# Point mutations in a minibinder against a PadR family regulator

The target was a PadR family transcriptional regulator from Bacilli, possibly a single domain of it.

Target sequence: MNTLSYILLCMLVRKPCTGYELKQYLALFWEAHHSQIYTSLSKLLKEEYVRVENDEKHAQKKIYHLTEKGEKVVSIWIQEETNEPSQKDEFLAKMYVAAILEKDTVRGLLFERKQHQLKILKRNQEKQEQIDQITDPLERQKNFGRFLVIQRKIRMCKEELSWCQWAEEQVEALFAKM

Starting binder, 74 residues: GLFEILAALLEAARKYNRDKDAGASRAVLNEDVRELLRVNSELWAASPKAREVDEALSYVESEEELEELARRYQ

The two are predicted to dock like this:
């Protein structure tokens, strides 16, 4: 079973979900194409780690439930060593050669990075507001993990924005000496 | 004044984002960035606290907030 499969099972620990909901929740920290998600769900169903029920009003809309077998395999996997994250960042590669670029090229790269981070920040702040509206203590507890992950994303976006502003100052200082 | 510079900067950023969301060509986006950088340079010339103002501007959602920001840093 691959990492994507384990993550999908983890998301079902909180509540039963449709494939669409799983894709939306997964987007917080794991990039996966739509086809990868449904291929993994098909395998999980075949191996009986999940079961499916049809929505009463939308027969094509499947609701996935974690089985006892799925619960066991998740509890084992959580205790295993966590792999190091893979990090690939074209923006940083371009910044690496900033000194041989034109000033406005570097400034433009930093501006575009900030705009991307602002979009991600606003999207996650909206998700946090949805969690803040939860008043039932049990539902709040069930959403605690989502809260931690959303808050991490918000904090990382703010740090990236702060780094970009610091980098703009460094760029100004460099090109002023040239 | 500062209000007009901030209004122009906010509009330049919004135009870039609208064009990007609409799938505009790289040439169009490059022109949007060039205009944004031109107005940003005006902010830095007009305000000794341009960094703080620019950061705060990212969170402005209404004209009232924009007026308040301009007043605070004028």
């Amino acid at each position: 079973m691959n990492t994507l499969s384990y993550i999908l099972l983890c998301m079902l620990v909180r509540k039963p979900c449709t494939g669409y909901e799983l894709k939306q929740y997964l987007a917080l920290f794991w990039e996966a194409h739509h086809s990868q998600i449904y291929t993994s769900l098909s395998k999980l169903l075949k191996e009986e780690y999940v079961r499916v029920e049809n929505d009463e009003k939308h027969a094509q809309k499947k609701i996935y439930h974690l089985t006892e077998k799925g619960e066991k395999v998740v509890s084992i996997w959580i205790q295993e060593e966590t792999n190091e994250p893979s990090q690939k960042d074209e923006f940083l590669a371009k910044m690496y050669v900033a000194a041989i670029l034109e000033k406005d090229t570097v400034r433009g790269l930093l501006f575009e990075r900030k705009q991307h981070q602002l979009k991600i920040l606003k999207r996650n702040q909206e998700k946090q507001e949805q969690i803040d509206q939860i008043t039932d203590p049990l539902e709040r507890q069930k959403n605690f993990g989502r809260f931690l992950v959303i808050q991490r994303k918000i904090r990382m976006c703010k740090e990236e924005l702060s780094w970009c502003q610091w980098a703009e100052e460094q760029v100004e200082a460099l090109f002023a000496k040239m | 004044g500062l209000f007009e510079i901030l209004a122009a900067l906010l509009e330049a950023a919004r135009k870039y984002n609208r064009d990007k969301d609409a799938g505009a060509s790289r040439a169009v986006l490059n022109e949007d960035v060039r205009e944004l950088l031109r107005v940003n340079s005006e902010l830095w010339a007009a305000s000794p606290k341009a960094r703080e103002v620019d950061e705060a501007l990212s969170y402005v959602e209404s004209e009232e907030e924009l007026e308040e920001l301009a007043r605070r840093y004028q």

The site was a helical surface where the target's hydrophobic F111 and L118 lay among charged and polar residues, including R107, E112, K114 and Q115. All structures and binding effects described here, however plausible, were computed rather than measured.

## L to A at position 36

In the starting binder, L36 rested against target F111. The alanine mutant ranked worse and was set aside. It could not be placed reliably on the target, so any loss of hydrophobic contact remained an inference.

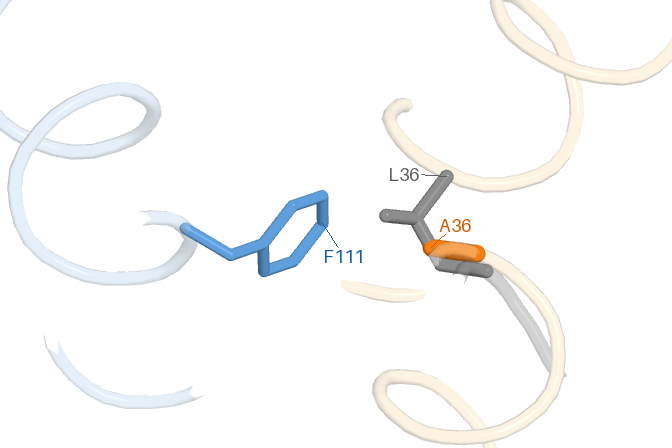
L to A at position 36 beside target F111, with the old side chain gray, the new one orange and target residues blue. Only one of the repeated predictions is pictured each time, with dashes for its possible hydrogen bonds; the description keeps to bonds found in a majority of the models.

## L to Y at position 9

L9, in the binder's first helix, had no consistent target contact. Predicted affinity increased with tyrosine, and this mutant became the working design. Y9 only grazed target F111, but binder W44, D54 and E55 gained packing against target E168, K114 and L118, respectively. The benefit may have come from a small shift in how the binder sat.

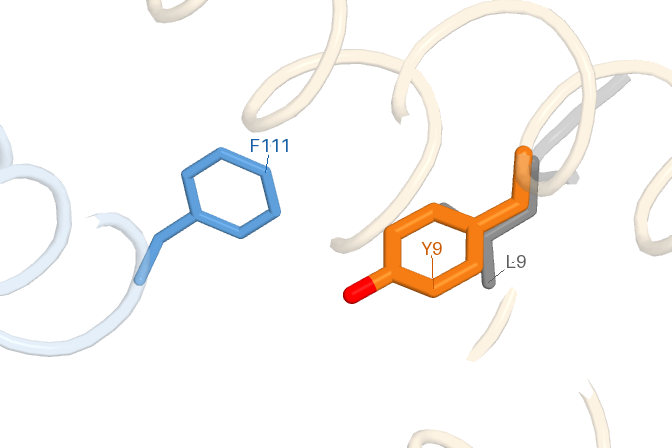
L to Y at position 9, with target F111.

## D to K at position 54

D54, in the binder's third helix, lay against target K114 and formed a salt bridge with it. Lysine brought a large predicted loss, so aspartate stayed. No dependable binding arrangement emerged, plausibly because an attractive pair had become two repelling positive charges.

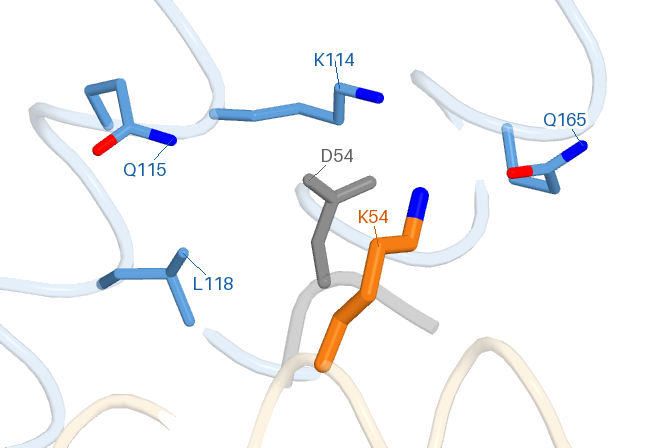
D to K at position 54, with target K114, Q115, L118 and Q165.

## N to R at position 40

From the second helix, binder N40 hydrogen-bonded to target R107. The modelled interaction got weaker with arginine, which was not kept. R40 made a salt bridge to target E168 but approached the like-charged K114, while binder Y16 and L37 lost hydrogen bonds. These costs probably outweighed the new bridge.

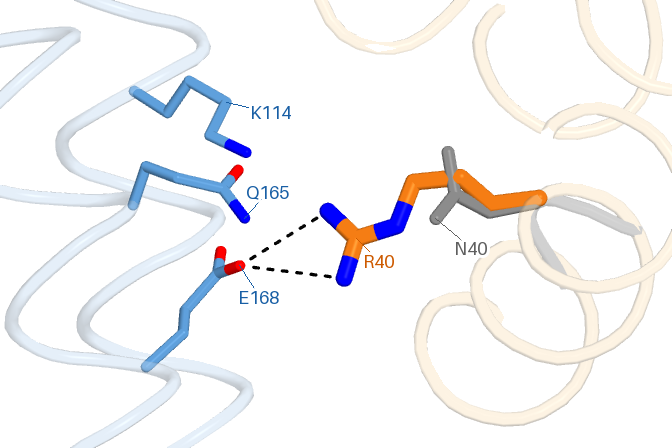
N to R at position 40, with target K114, Q165 and E168 and the old binder overlaid on the new pose.

## Y to K at position 59

Binder Y59, in the third helix, made a hydrogen bond to target Q125. Lysine ranked worse and was dropped. It scarcely reached Q125, and both the bond from binder Y16 to target E112 and the packing of binder E55 against target L118 disappeared. The rigid tyrosine may have positioned its polar tip better than flexible lysine could.

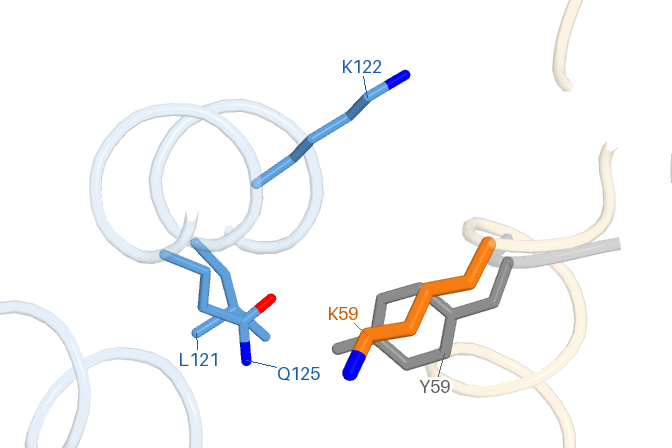
Y to K at position 59, with target L121, K122 and Q125.

## L to I at position 37

L37, in the binder's second helix, contacted target D104, R107 and G108, with a backbone hydrogen bond to R107. Isoleucine was predicted to be tolerated, with no clear gain, and leucine stayed. I37 touched target D104, R107 and F111. Binder Y16, V33 and L36 lost contact with F111, while binder N40 gained it and V33 reached target G108, changes that apparently balanced out.

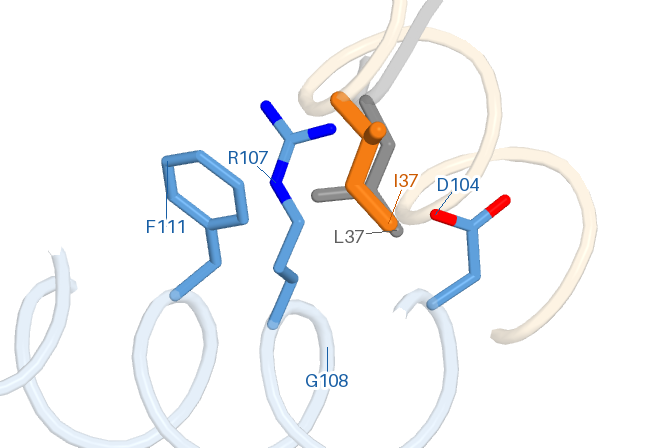
L to I at position 37, with target D104, R107, G108 and F111.

## E to G at position 52

E52, in a binder loop, leaned on target Q165. Glycine gave a predicted gain and joined Y9 in the working design. G52 kept only a marginal contact with Q165, so the contacts did not explain the result. Greater loop freedom, or less negative charge near the target's glutamates, might have contributed.

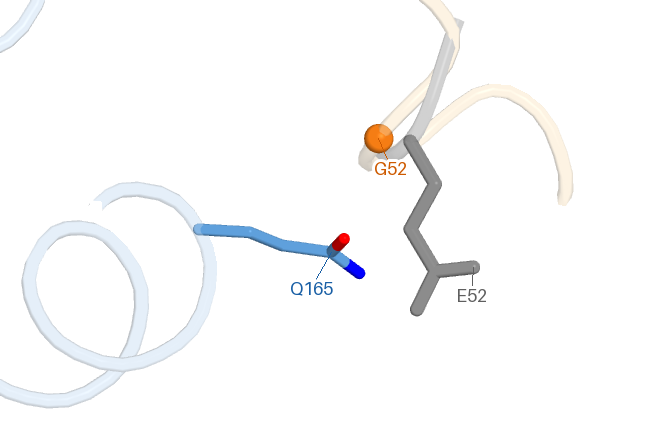
E to G at position 52, with target Q165.

## A to I at position 13

Binder A13, in the first helix, touched target F111. With isoleucine, predicted affinity was essentially unchanged, and the mutation was not adopted. I13 also met F111, but binder D54 and E55 lost packing against target K114 and L121. The extra bulk seemed to fit without offering a net benefit.

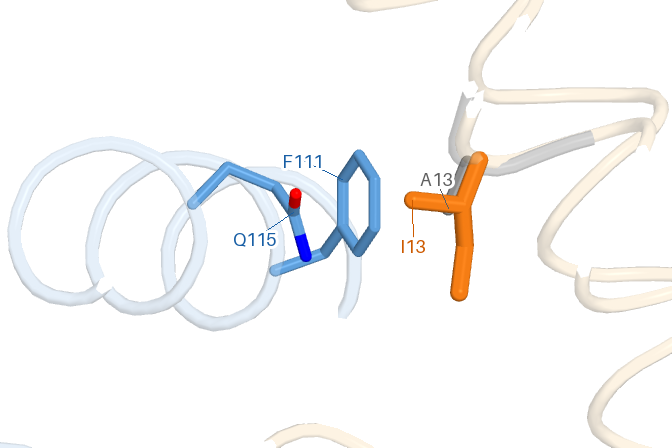
A to I at position 13, with target F111 and Q115.

## L to P at position 37

Binder L37 now sat against target D104 and R107, retaining its backbone hydrogen bond. Proline was predicted to be severely damaging and was rejected. P37 touched both residues but lacked that bond. Although binder Y9 gained contact with target F111, binder Y16 and V33 lost interactions with target E112, as did binder E55 with target L118. Proline, which has no amide hydrogen, probably distorted the helix.

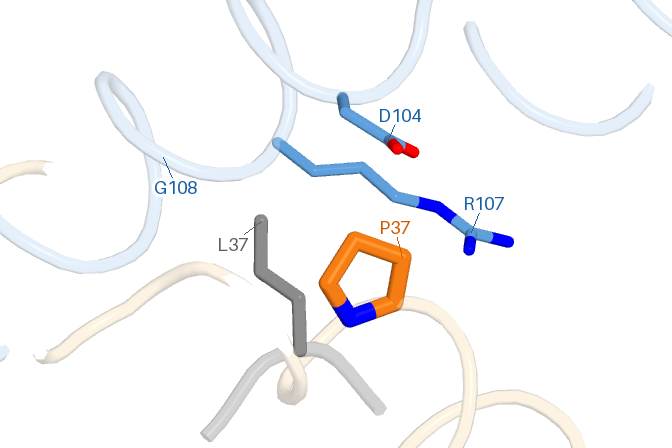
L to P at position 37, with target D104, R107 and G108.

## Y to I at position 16

Y16, in the binder's first helix, spanned target F111, E112 and Q115 and hydrogen-bonded to E112. Predicted affinity decreased sharply with isoleucine, so tyrosine remained. I16 reached only F111. The salt bridges from binder D21 and R26 to target K119 and E112 also vanished, along with binder V33's contact with F111. This suggested that tyrosine's reach and hydroxyl supported a wider network.

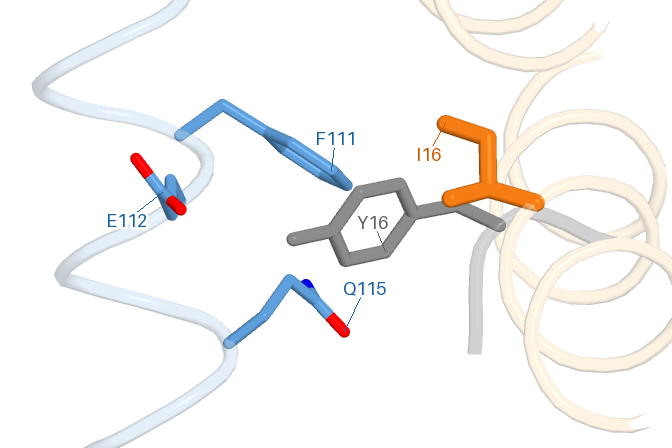
Y to I at position 16, with target F111, E112 and Q115.

## N to H at position 40

In this working design, binder N40 only brushed target R107. The histidine mutant ranked about the same and was not carried forward. H40 hydrogen-bonded to R107, a benefit perhaps offset by lost packing between binder E55 and target L118.

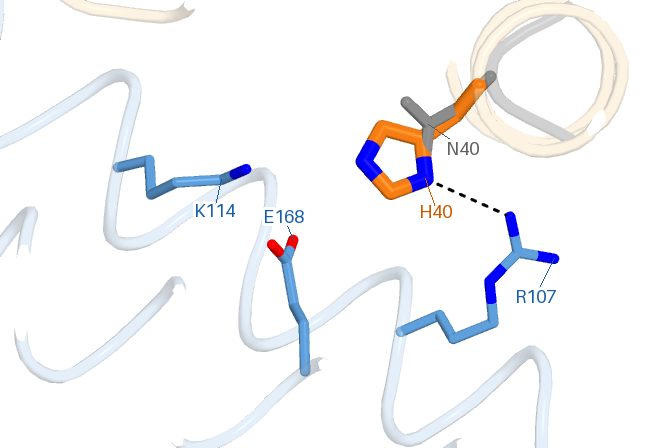
N to H at position 40, with target R107, K114 and E168.

## L to K at position 37

Lysine replaced binder L37, which contacted target D104 and R107 and made a backbone hydrogen bond to the latter. The modelled interaction got much weaker, and leucine was retained. The mutant's placement was uncertain. A positive charge beside R107 was probably a poor substitute for nonpolar packing, even with D104 nearby.

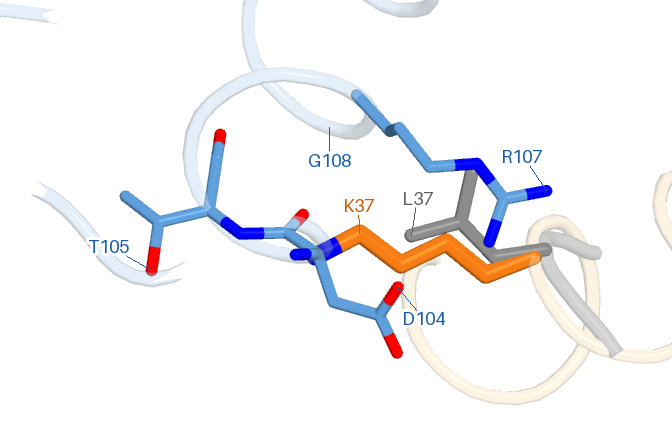
L to K at position 37, overlaid on the earlier design's pose, with target D104, T105, R107 and G108.

## S to K at position 58

Binder S58, in the third helix, lay against target L118. Lysine ranked far worse and was discarded. K58 still touched L118, leaving the loss unexplained by contacts. Added bulk or charge near the target's K119 and K122 was one possible cause.

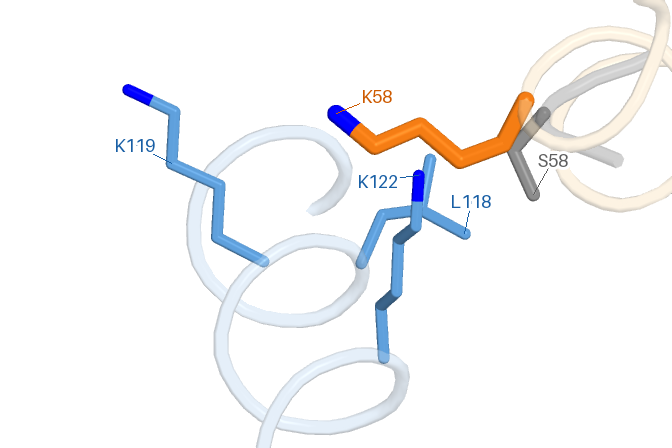
S to K at position 58, with target L118, K119 and K122.

## Y to R at position 16

Arginine replaced binder Y16, the partner of target F111, E112 and Q115. The result was a large predicted loss, and the working design stood. No trustworthy complex was obtained. Together with the isoleucine mutant, this suggested that neither a long charged chain nor a short hydrophobic one could replace the ring and its hydroxyl.

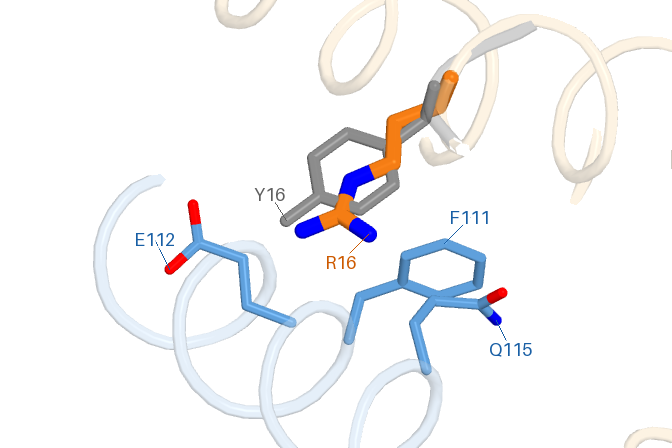
Y to R at position 16, with target F111, E112 and Q115.

## L to A at position 36, alongside Y9 and G52

Binder L36 still rested against target F111 when it was shortened to alanine. Here the mutation was predicted to be advantageous, and it entered the working design. A36 kept the F111 contact, binder Y9 settled against F111, and binder L37 reached target G108, although binder E55 lost target L118.

The same mutation had ranked worse in the starting binder. The smaller side chain may have helped only once Y9 could use the freed space, but G52 was also new, and their roles were not separated.

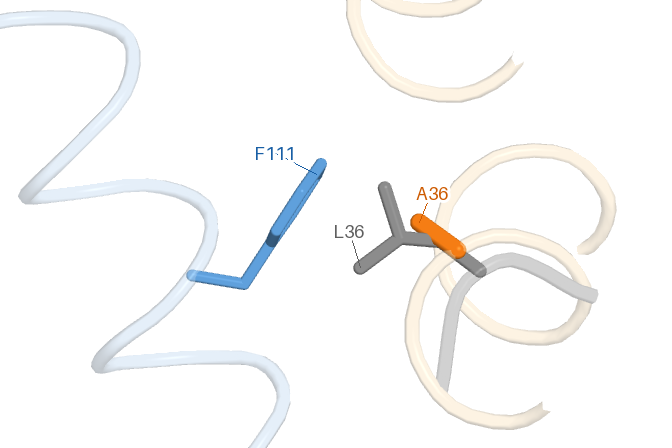
L to A at position 36, with target F111.

## V to N at position 33

V33, in the binder's second helix, nestled against target F111 and E112. Asparagine decreased predicted affinity and was not kept. N33 touched target G108 and hydrogen-bonded to its backbone and to E112, but it left F111, and binder Y16 lost its own bond to E112. The new polar contacts apparently did not repay those losses.

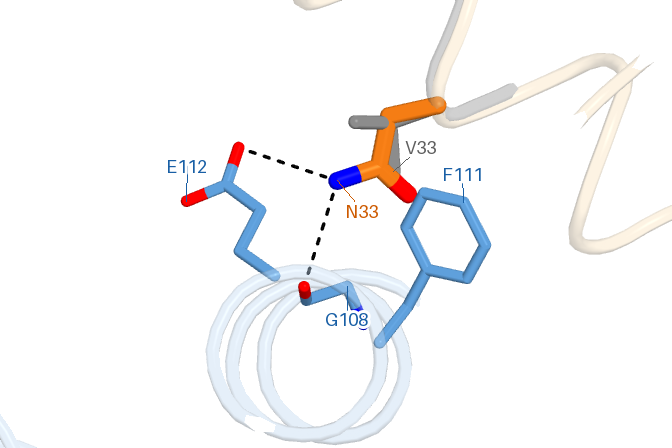
V to N at position 33, with target G108, F111 and E112.

## The final design and what the predictions favored

The best design of the series combined L to Y at position 9, L to A at position 36 and E to G at position 52. It ranked far better than the start, and its interface was predicted with confidence.

Final sequence: GLFEILAAYLEAARKYNRDKDAGASRAVLNEDVREALRVNSELWAASPKARGVDEALSYVESEEELEELARRYQ

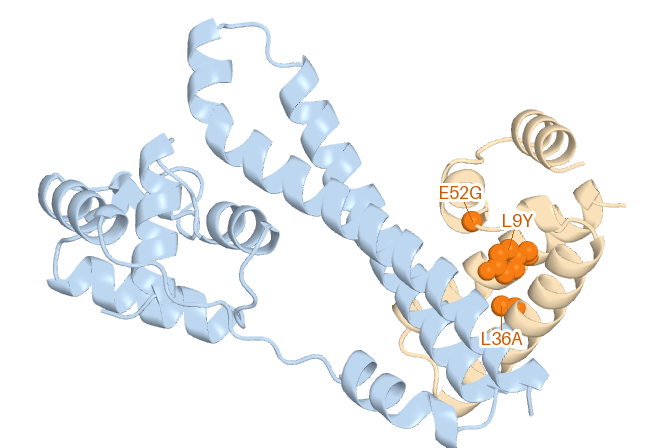
The final complex, with the target pale blue, the binder pale orange and side chains that differ from the start as orange spheres.

The predictions favored a close-fitting aromatic and nonpolar cluster around target F111: tyrosines at binder positions 9 and 16, valine at 33 and, with Y9 and G52 present, alanine at 36. Binder position 37 suited leucine or isoleucine. Elsewhere on the binder, they favored glycine at 52, an acidic residue at 54 facing target K114, a small serine at 58 against target L118, and tyrosine at 59 reaching target Q125.

They argued against proline at binder position 37, polar asparagine at 33 and removing the ring at 16. Every lysine or arginine introduced, at positions 16, 37, 40, 54, 58 and 59, gave a predicted loss, suggesting that added positive charge was best avoided against a site already bearing R107, K114 and K119.